# Side-chain preferences at a nanobody interface with a cupin domain

## The starting design and its pose

The starting design is a 118-residue nanobody that sets all three complementarity-determining regions (CDRs) against its target, an (S)-ureidoglycine aminohydrolase cupin domain-containing protein. All structures and outcomes here are computed rather than measured, and real binding may differ.

Target sequence: MKVQKLAQPASIKSLEDWGSVAGVPGTDAIQLSGLQTVIPGKEDIDSGIFACTAGSYRRGVKQAEIMHFLEGIGSFTPDGEATLTFKPGDTFFFAANTQGTWVMDTPMRKLYVIFDATAES

Starting nanobody: QGQLVESGGGLVQPGGSLRLSCADAGDFFSNLEYAWYRQAPGKERELVARISTSGYATYADFVKGRFTISRDNAKSTLYLQMNSLKPEDTAMYYCARSPPSFPDFLYWGQGTRVTVSA

This is the structural model for those sequences.
Amino acid sequence: MKVQKLAQPASIKSLEDWGSVAGVPGTDAIQLSGLQTVIPGKEDIDSGIFACTAGSYRRGVKQAEIMHFLEGIGSFTPDGEATLTFKPGDTFFFAANTQGTWVMDTPMRKLYVIFDATAES
Amino acid sequence: QGQLVESGGGLVQPGGSLRLSCADAGDFFSNLEYAWYRQAPGKERELVARISTSGYATYADFVKGRFTISRDNAKSTLYLQMNSLKPEDTAMYYCARSPPSFPDFLYWGQGTRVTVSA
Repeated sequence: MKVQKLAQPASIKSLEDWGSVAGVPGTDAIQLSGLQTVIPGKEDIDSGIFACTAGSYRRGVKQAEIMHFLEGIGSFTPDGEATLTFKPGDTFFFAANTQGTWVMDTPMRKLYVIFDATAES
Repeated sequence: QGQLVESGGGLVQPGGSLRLSCADAGDFFSNLEYAWYRQAPGKERELVARISTSGYATYADFVKGRFTISRDNAKSTLYLQMNSLKPEDTAMYYCARSPPSFPDFLYWGQGTRVTVSA
């Protein structure tokens, strides 16, 4: 049996520095940190904790994603669709190939799972 | 956040081999994911291979079995071993890095040219 426990993910203080990504034009870069988990035999699944500074940036993931917000407030606006706000305790479910813009009104932390949702059956 | 510098490109005959290197002067190499992309004239840039922070590698279908991506965290260097090269592999080859959860937020190197001439 291979069960991994990530205790109290909102409180973990030793996140790894993940550098930065460019913000939307005219805004500061977004500083990133996190902690990846690895599921043996499923190494193409990317899961863990992600945290970032406040700011705005384009979604940089083409795969499907489930994320649960642990800290922070903000929003995501899918291209051509209405804005969805988030706060701690919210969960977003992203279909593959979802493009849009993040606005983080405060620093944010989430638990996430990124995976390939292309049909295999 | 350092620059990415590719090297090892050149002119090679079909069936030949090259080893590309990419040095990252930044302080975070072991925490980041890396990839090789290529772009032939008049074509879009396409993924060749990707390697995770733990060394898990994936490859585009067209290179499976011929190319090997690897990383040396102690030297902050990414490699692409290219064997059995074909004229279709002629392109500018780019090193790229991304945060683990941001595979499409790529910081690009300057590129190194590979030419496979018949």

Numbering is sequential along each chain and follows no antibody scheme. CDR1 lies along target residues Glu16 to Trp18, while CDR2 reaches the target's Gln36, Glu43 and Asp44. CDR3 covers a largely nonpolar surface that includes target Val21, Leu32, Phe50 and Tyr57. Each trial mutates the running best, initially this design.

## Contacts across the three loops

Trial 1 changes Leu32 to Pro in the binder's CDR1, where the leucine rests on target Trp18. Against the running best, predicted binding is far worse. No reliable pose emerges, perhaps because proline both shortens the contact and constrains the backbone.

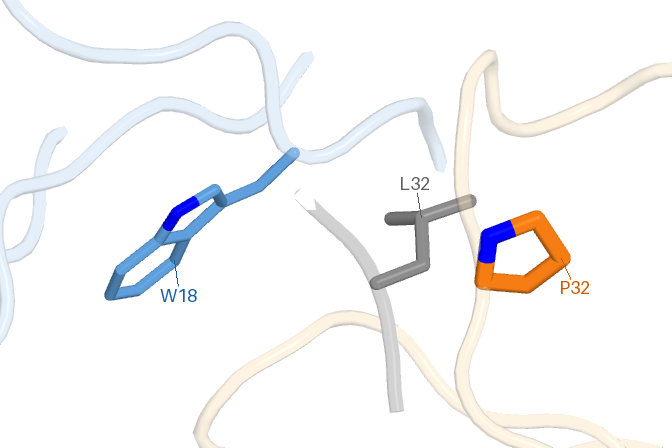
Leu32 to Pro beside target Trp18, with the old side chain gray, the new one orange and target residues blue. Here and below, any dashes link polar atoms that lie close in one sampled model; some don't hold up in repeat predictions, and the text doesn't count them.

Trial 2 mutates Asp104 to Glu in CDR3. The aspartate touches target Gly60 and Lys62 and shares a backbone hydrogen bond with Gly60. With this mutation, the target is expected to find the binder a looser partner. The pose becomes uncertain, and since charge is conserved, the extra length is the likely cause.

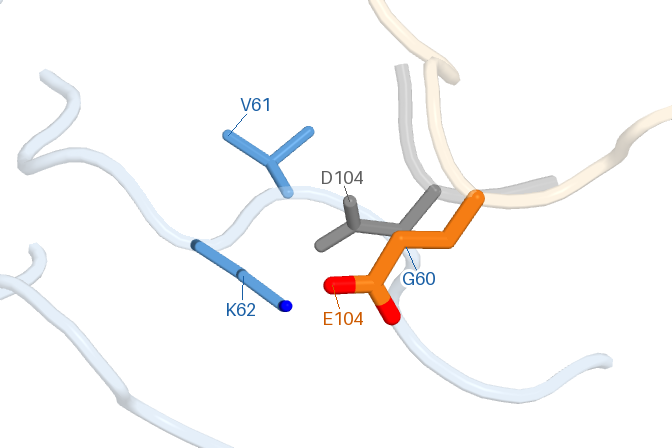
Asp104 to Glu with target Gly60, Val61 and Lys62.

Trial 3 changes Tyr56 to Ala in CDR2, where the ring lies against target Glu43 and Asp44. The mutation gives a severely compromised predicted affinity. The binder cannot be placed with confidence, plausibly because a methyl group covers little of the ring's footprint.

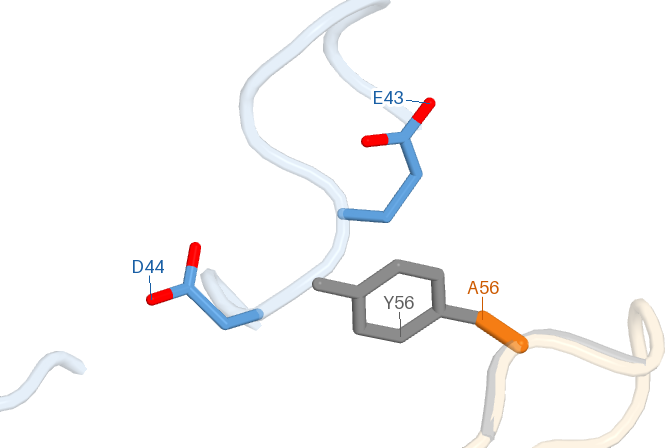
Tyr56 to Ala, overlaid on the earlier pose, with target Glu43 and Asp44.

Trial 4 tests Tyr56 to Asn against the same acidic pair. The variant is computed to be strongly affinity-lowering. It too lacks a dependable pose, suggesting that a small polar amide cannot replace the ring's packing.

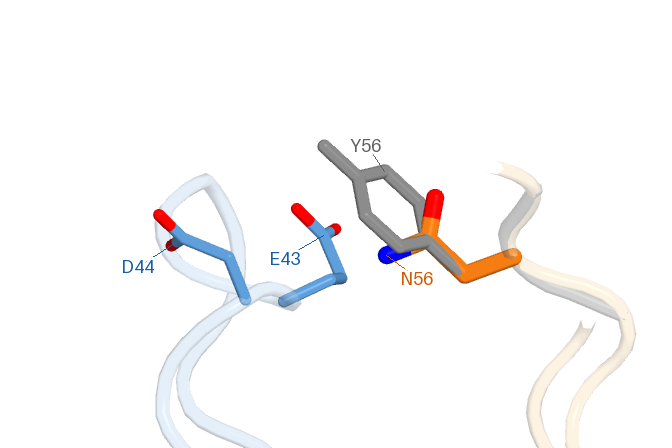
Tyr56 to Asn, overlaid on the earlier pose, with target Glu43 and Asp44.

Trial 5 mutates Phe105 to Ile in CDR3, where the ring contacts target Val21, Arg58 and Gly60. The prediction is worse than for the running best. Placement is uncertain, so this version of the interface may depend on the ring's breadth.

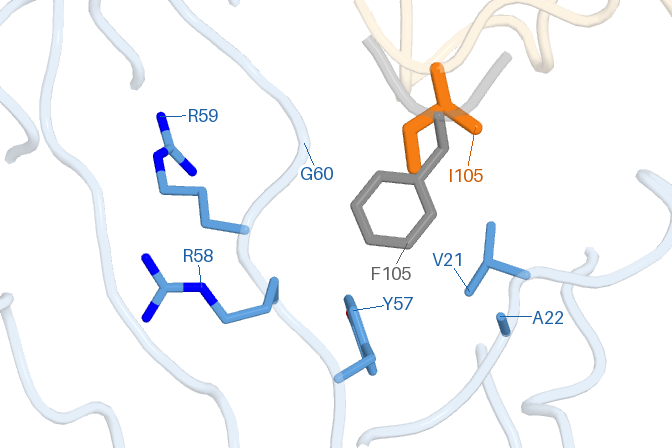
Phe105 to Ile among target Val21, Tyr57, Arg58 and Gly60.

Trial 6 changes Ser101 to Asp, at a CDR3 position touching target Tyr112. If aspartate is built in, the target is predicted to hold the binder more loosely. No trustworthy complex results; the added charge may be repelled by nearby target Asp46 and Glu65.

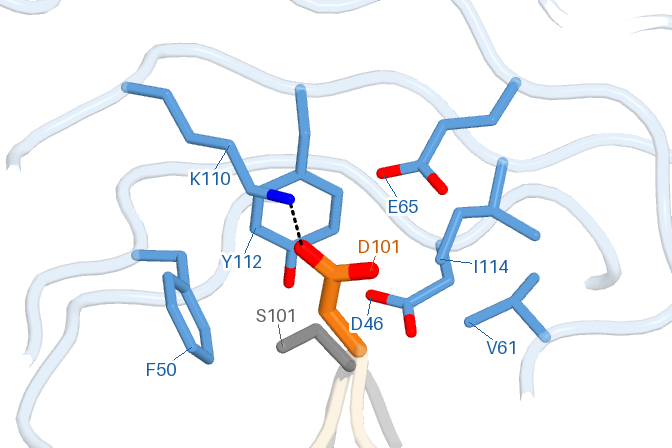
Ser101 to Asp among target Asp46, Phe50, Glu65, Lys110 and Tyr112.

Trial 7 mutates Thr53 to Tyr in CDR2, where threonine hydrogen-bonds to target Gln36. Introduced here, tyrosine greatly reduces the modelled affinity. The pose is unresolved, and the long ring probably cannot put its hydroxyl where threonine does.

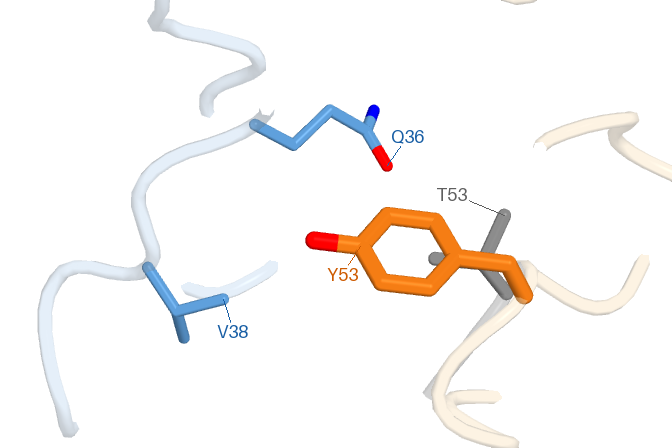
Thr53 to Tyr, overlaid on the earlier pose, with target Gln36 and Val38.

Trial 8 changes Asn31 to Tyr in CDR1. The asparagine touches target Glu16 and hydrogen-bonds to the backbone of target Asp17. The prediction classes this variant as sharply affinity-lowering. No clear pose remains, possibly because tyrosine cannot reproduce that short polar link.

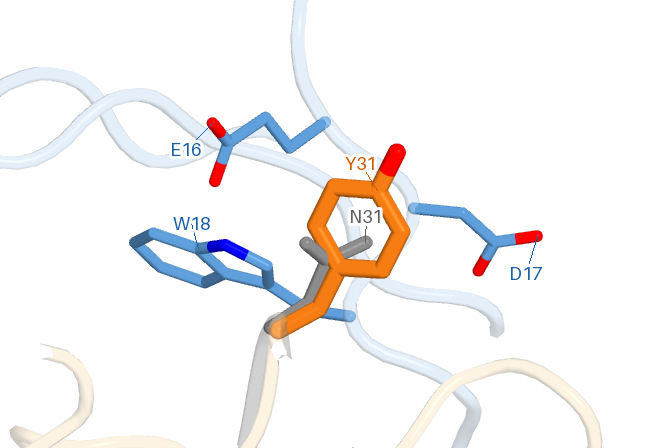
Asn31 to Tyr, overlaid on the earlier pose, with target Glu16, Asp17 and Trp18.

Trial 9 mutates Asp104 to Thr, revisiting the contact with target Gly60 and Lys62. Relative to the running best, computed binding is far worse. The complex is poorly defined; losing the charge near Lys62, or branching beside a hydrogen-bonded backbone, could be responsible.

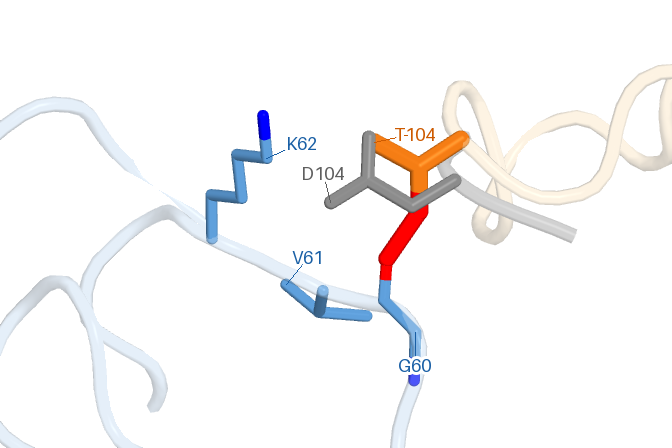
Asp104 to Thr with target Gly60, Val61 and Lys62.

## CDR2 and the acidic loop

Trial 10 changes Tyr56 to Val, replacing the ring on target Glu43 and Asp44 with a branched hydrocarbon. The target is expected to find this binder a looser partner. Its position is again doubtful, and valine presumably lacks the ring's reach.

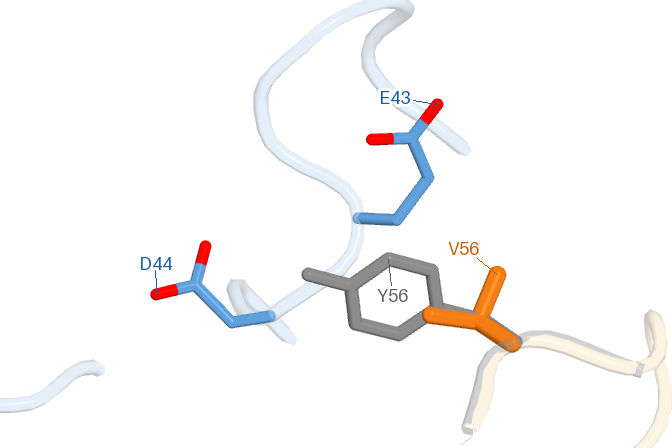
Tyr56 to Val, overlaid on the earlier pose, with target Glu43 and Asp44.

Trial 11 tests Tyr56 to Glu at the same contact. Glutamate gives a compromised predicted affinity, with no settled pose. Despite facing two acids, it costs less than alanine or asparagine, so lost ring packing seems a better common explanation than repulsion.

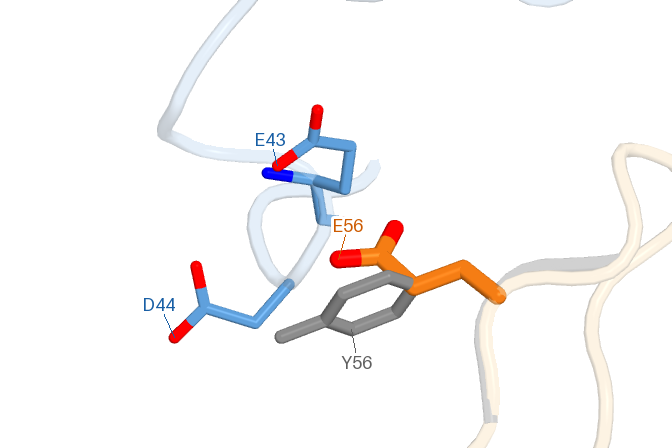
Tyr56 to Glu, overlaid on the earlier pose, with target Glu43 and Asp44.

## CDR1 and the strands beneath it

Trial 12 mutates Phe28 to Ile, where the binder's ring leans on target Asp17. The variant is predicted to be strongly affinity-enhancing and becomes the running best. Isoleucine touches the same residue, so the contacts do not explain the gain, though a more compact side chain may fit more easily.

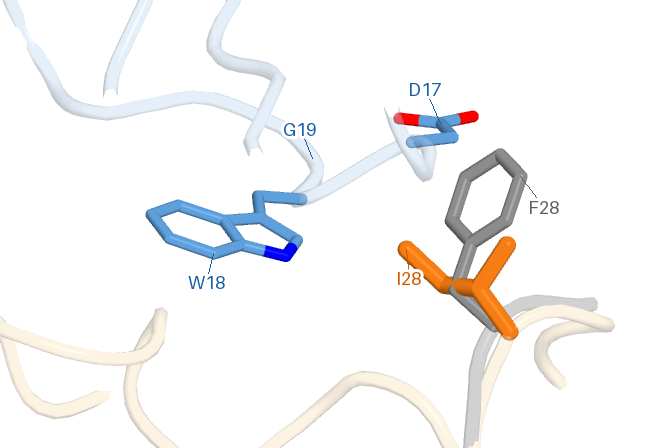
Phe28 to Ile beside target Asp17, Trp18 and Gly19.

Trial 13, with Ile28 retained, changes binder Leu32 to Trp at its contact with target Trp18. Predicted binding falls far below that of the running best. No credible pose is found. Taken with proline, this suggests that the site suits leucine's particular size and shape.

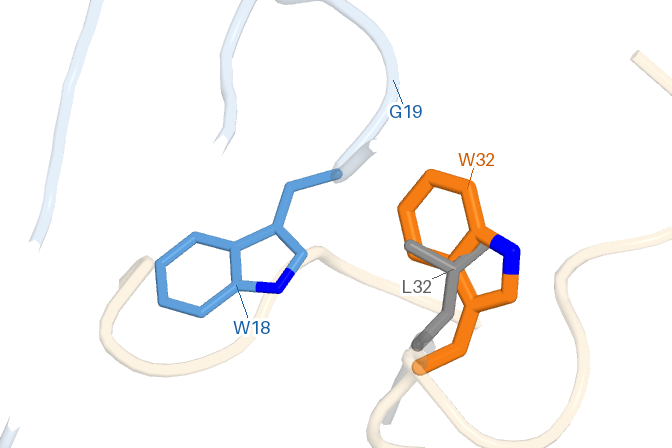
Leu32 to Trp beside target Trp18 and Gly19.

Trial 14 repeats Asn31 to Tyr in the Ile28 background, where asparagine still meets target Glu16 and the Asp17 backbone. If tyrosine is installed, the binder is expected to be a much looser partner. The pose is once more unreliable, consistent with a need for the hydrogen bond in both backgrounds.

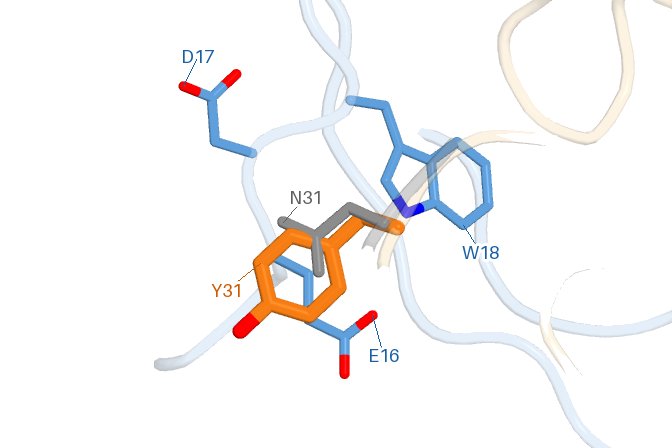
Asn31 to Tyr with target Glu16, Asp17 and Trp18.

Trial 15 mutates Glu33 to Phe, where the binder's glutamate lies near the similarly charged target Asp46. The mutation improves predicted affinity and is carried forward.

Phe33 lies against target Gln36 and Asp46, probably replacing repulsion with useful packing. Elsewhere, binder Ile28, Ser101 and Pro103 gain contacts with target Trp18, Phe50 and Val61, respectively. Ser101 gives up hydrogen bonds to target Asp46 and Tyr112, and binder Asp104 stops packing against target Gly60.

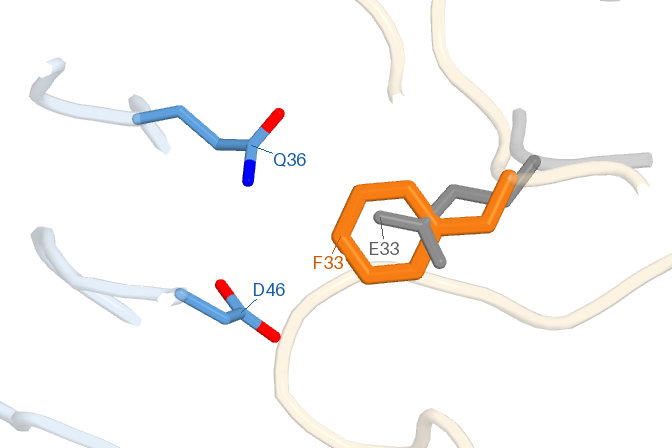
Glu33 to Phe with target Gln36 and Asp46.

## CDR3 and the nonpolar surface

Trial 16 changes Phe102 to Leu, where the binder's ring sits among target Val21, Leu32, Phe50 and Tyr57. The variant is modelled as affinity-enhancing and becomes the running best.

Leucine keeps the same partners, and its smaller size may let the loop settle differently. Binder Phe105 now reaches target Tyr57, while binder Pro103 leaves target Ile114. Binder Asp104 packs against target Gly60 again and bonds to its backbone through the side chain, losing the backbone-to-backbone bond and a bond to target Lys62.

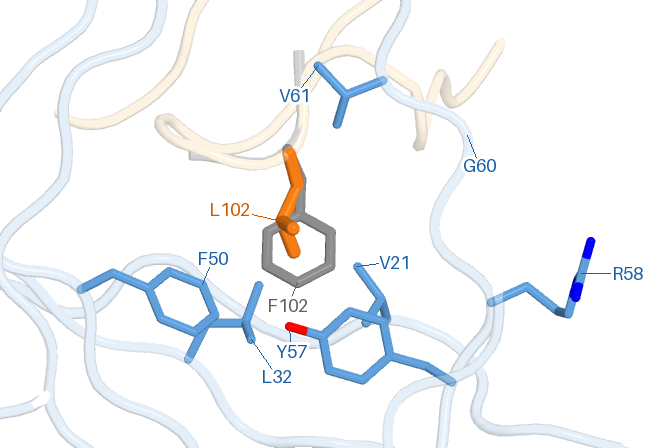
Phe102 to Leu among target Val21, Leu32, Phe50 and Tyr57.

Trial 17 mutates Pro100 to Leu, at a binder position contacting target Trp18 and Gln36. Compared with the running best, predicted binding is far worse. Leucine keeps both contacts, and CDR3 gains links to target Gly60 and Lys62. However, binder Ile28 and Leu32 lose target Trp18, and binder Asn31 loses target Glu16, suggesting that the bulkier, less rigid residue displaces CDR1.

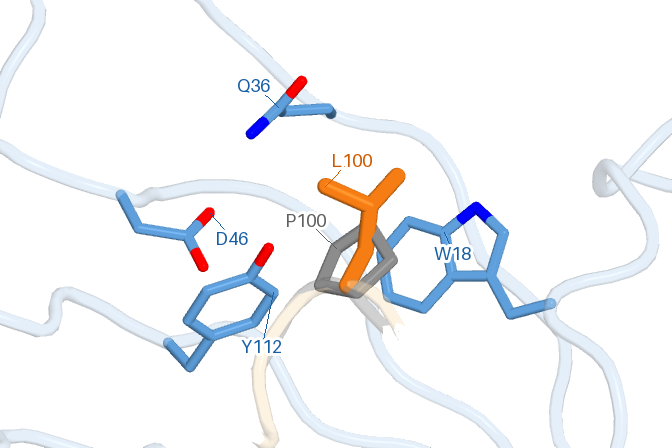
Pro100 to Leu among target Trp18, Gln36, Asp46 and Tyr112.

Trial 18 retests Phe105 to Ile, with the ring now touching target Val21, Tyr57 and Arg58. The target is expected to find this binder an essentially unchanged partner, and the running best keeps phenylalanine. Isoleucine contacts target Val21 and Gly60, while binder Asp104 regains its earlier hydrogen bonds to target Gly60 and Lys62. The contrast with trial 5 suggests that the accumulated mutations make the ring less necessary.

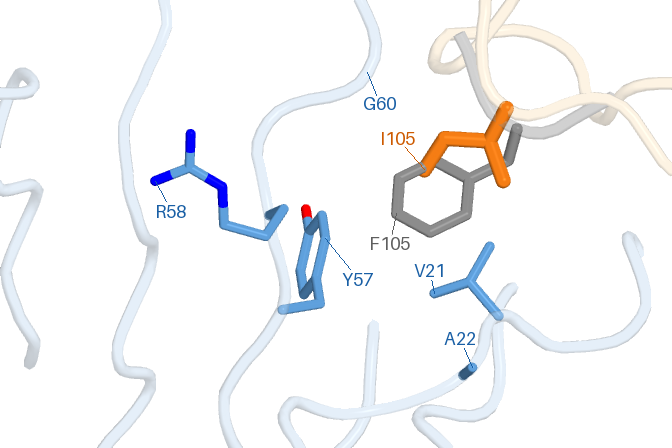
Phe105 to Ile among target Val21, Tyr57, Arg58 and Gly60.

## The interface as a whole

The best design combines Phe28 to Ile, Glu33 to Phe and Phe102 to Leu. It has a confidently modelled interface and is predicted to bind far better than the start.

Final nanobody: QGQLVESGGGLVQPGGSLRLSCADAGDIFSNLFYAWYRQAPGKERELVARISTSGYATYADFVKGRFTISRDNAKSTLYLQMNSLKPEDTAMYYCARSPPSLPDFLYWGQGTRVTVSA

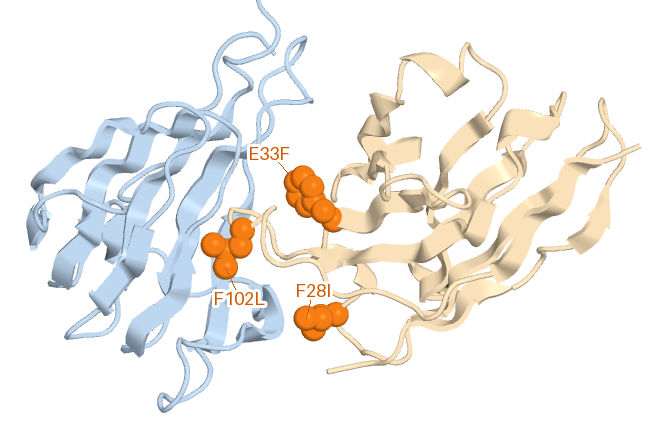
The final complex, with the target pale blue, the binder pale orange and the mutated side chains as orange spheres.

In CDR1, the predictions favor aliphatic side chains at positions 28 and 32 against target Trp18, asparagine at 31 for the bond to the target's backbone, and phenylalanine over an acid at 33, near target Asp46. In CDR2, they favor a small hydrogen-bonding threonine at 53 and a tyrosine ring at 56. In CDR3, they favor proline at 100, serine at 101, leucine at 102 on the nonpolar patch, and aspartate at 104 beside target Gly60. Position 105 accepts isoleucine as well as phenylalanine in the final design, though not in the start.

The same predictions argue against acids at binder positions 33 and 101, large rings at 31, 32 and 53, proline at 32 and leucine at 100. They also disfavor removing the ring at 56 and lengthening or branching the side chain at 104.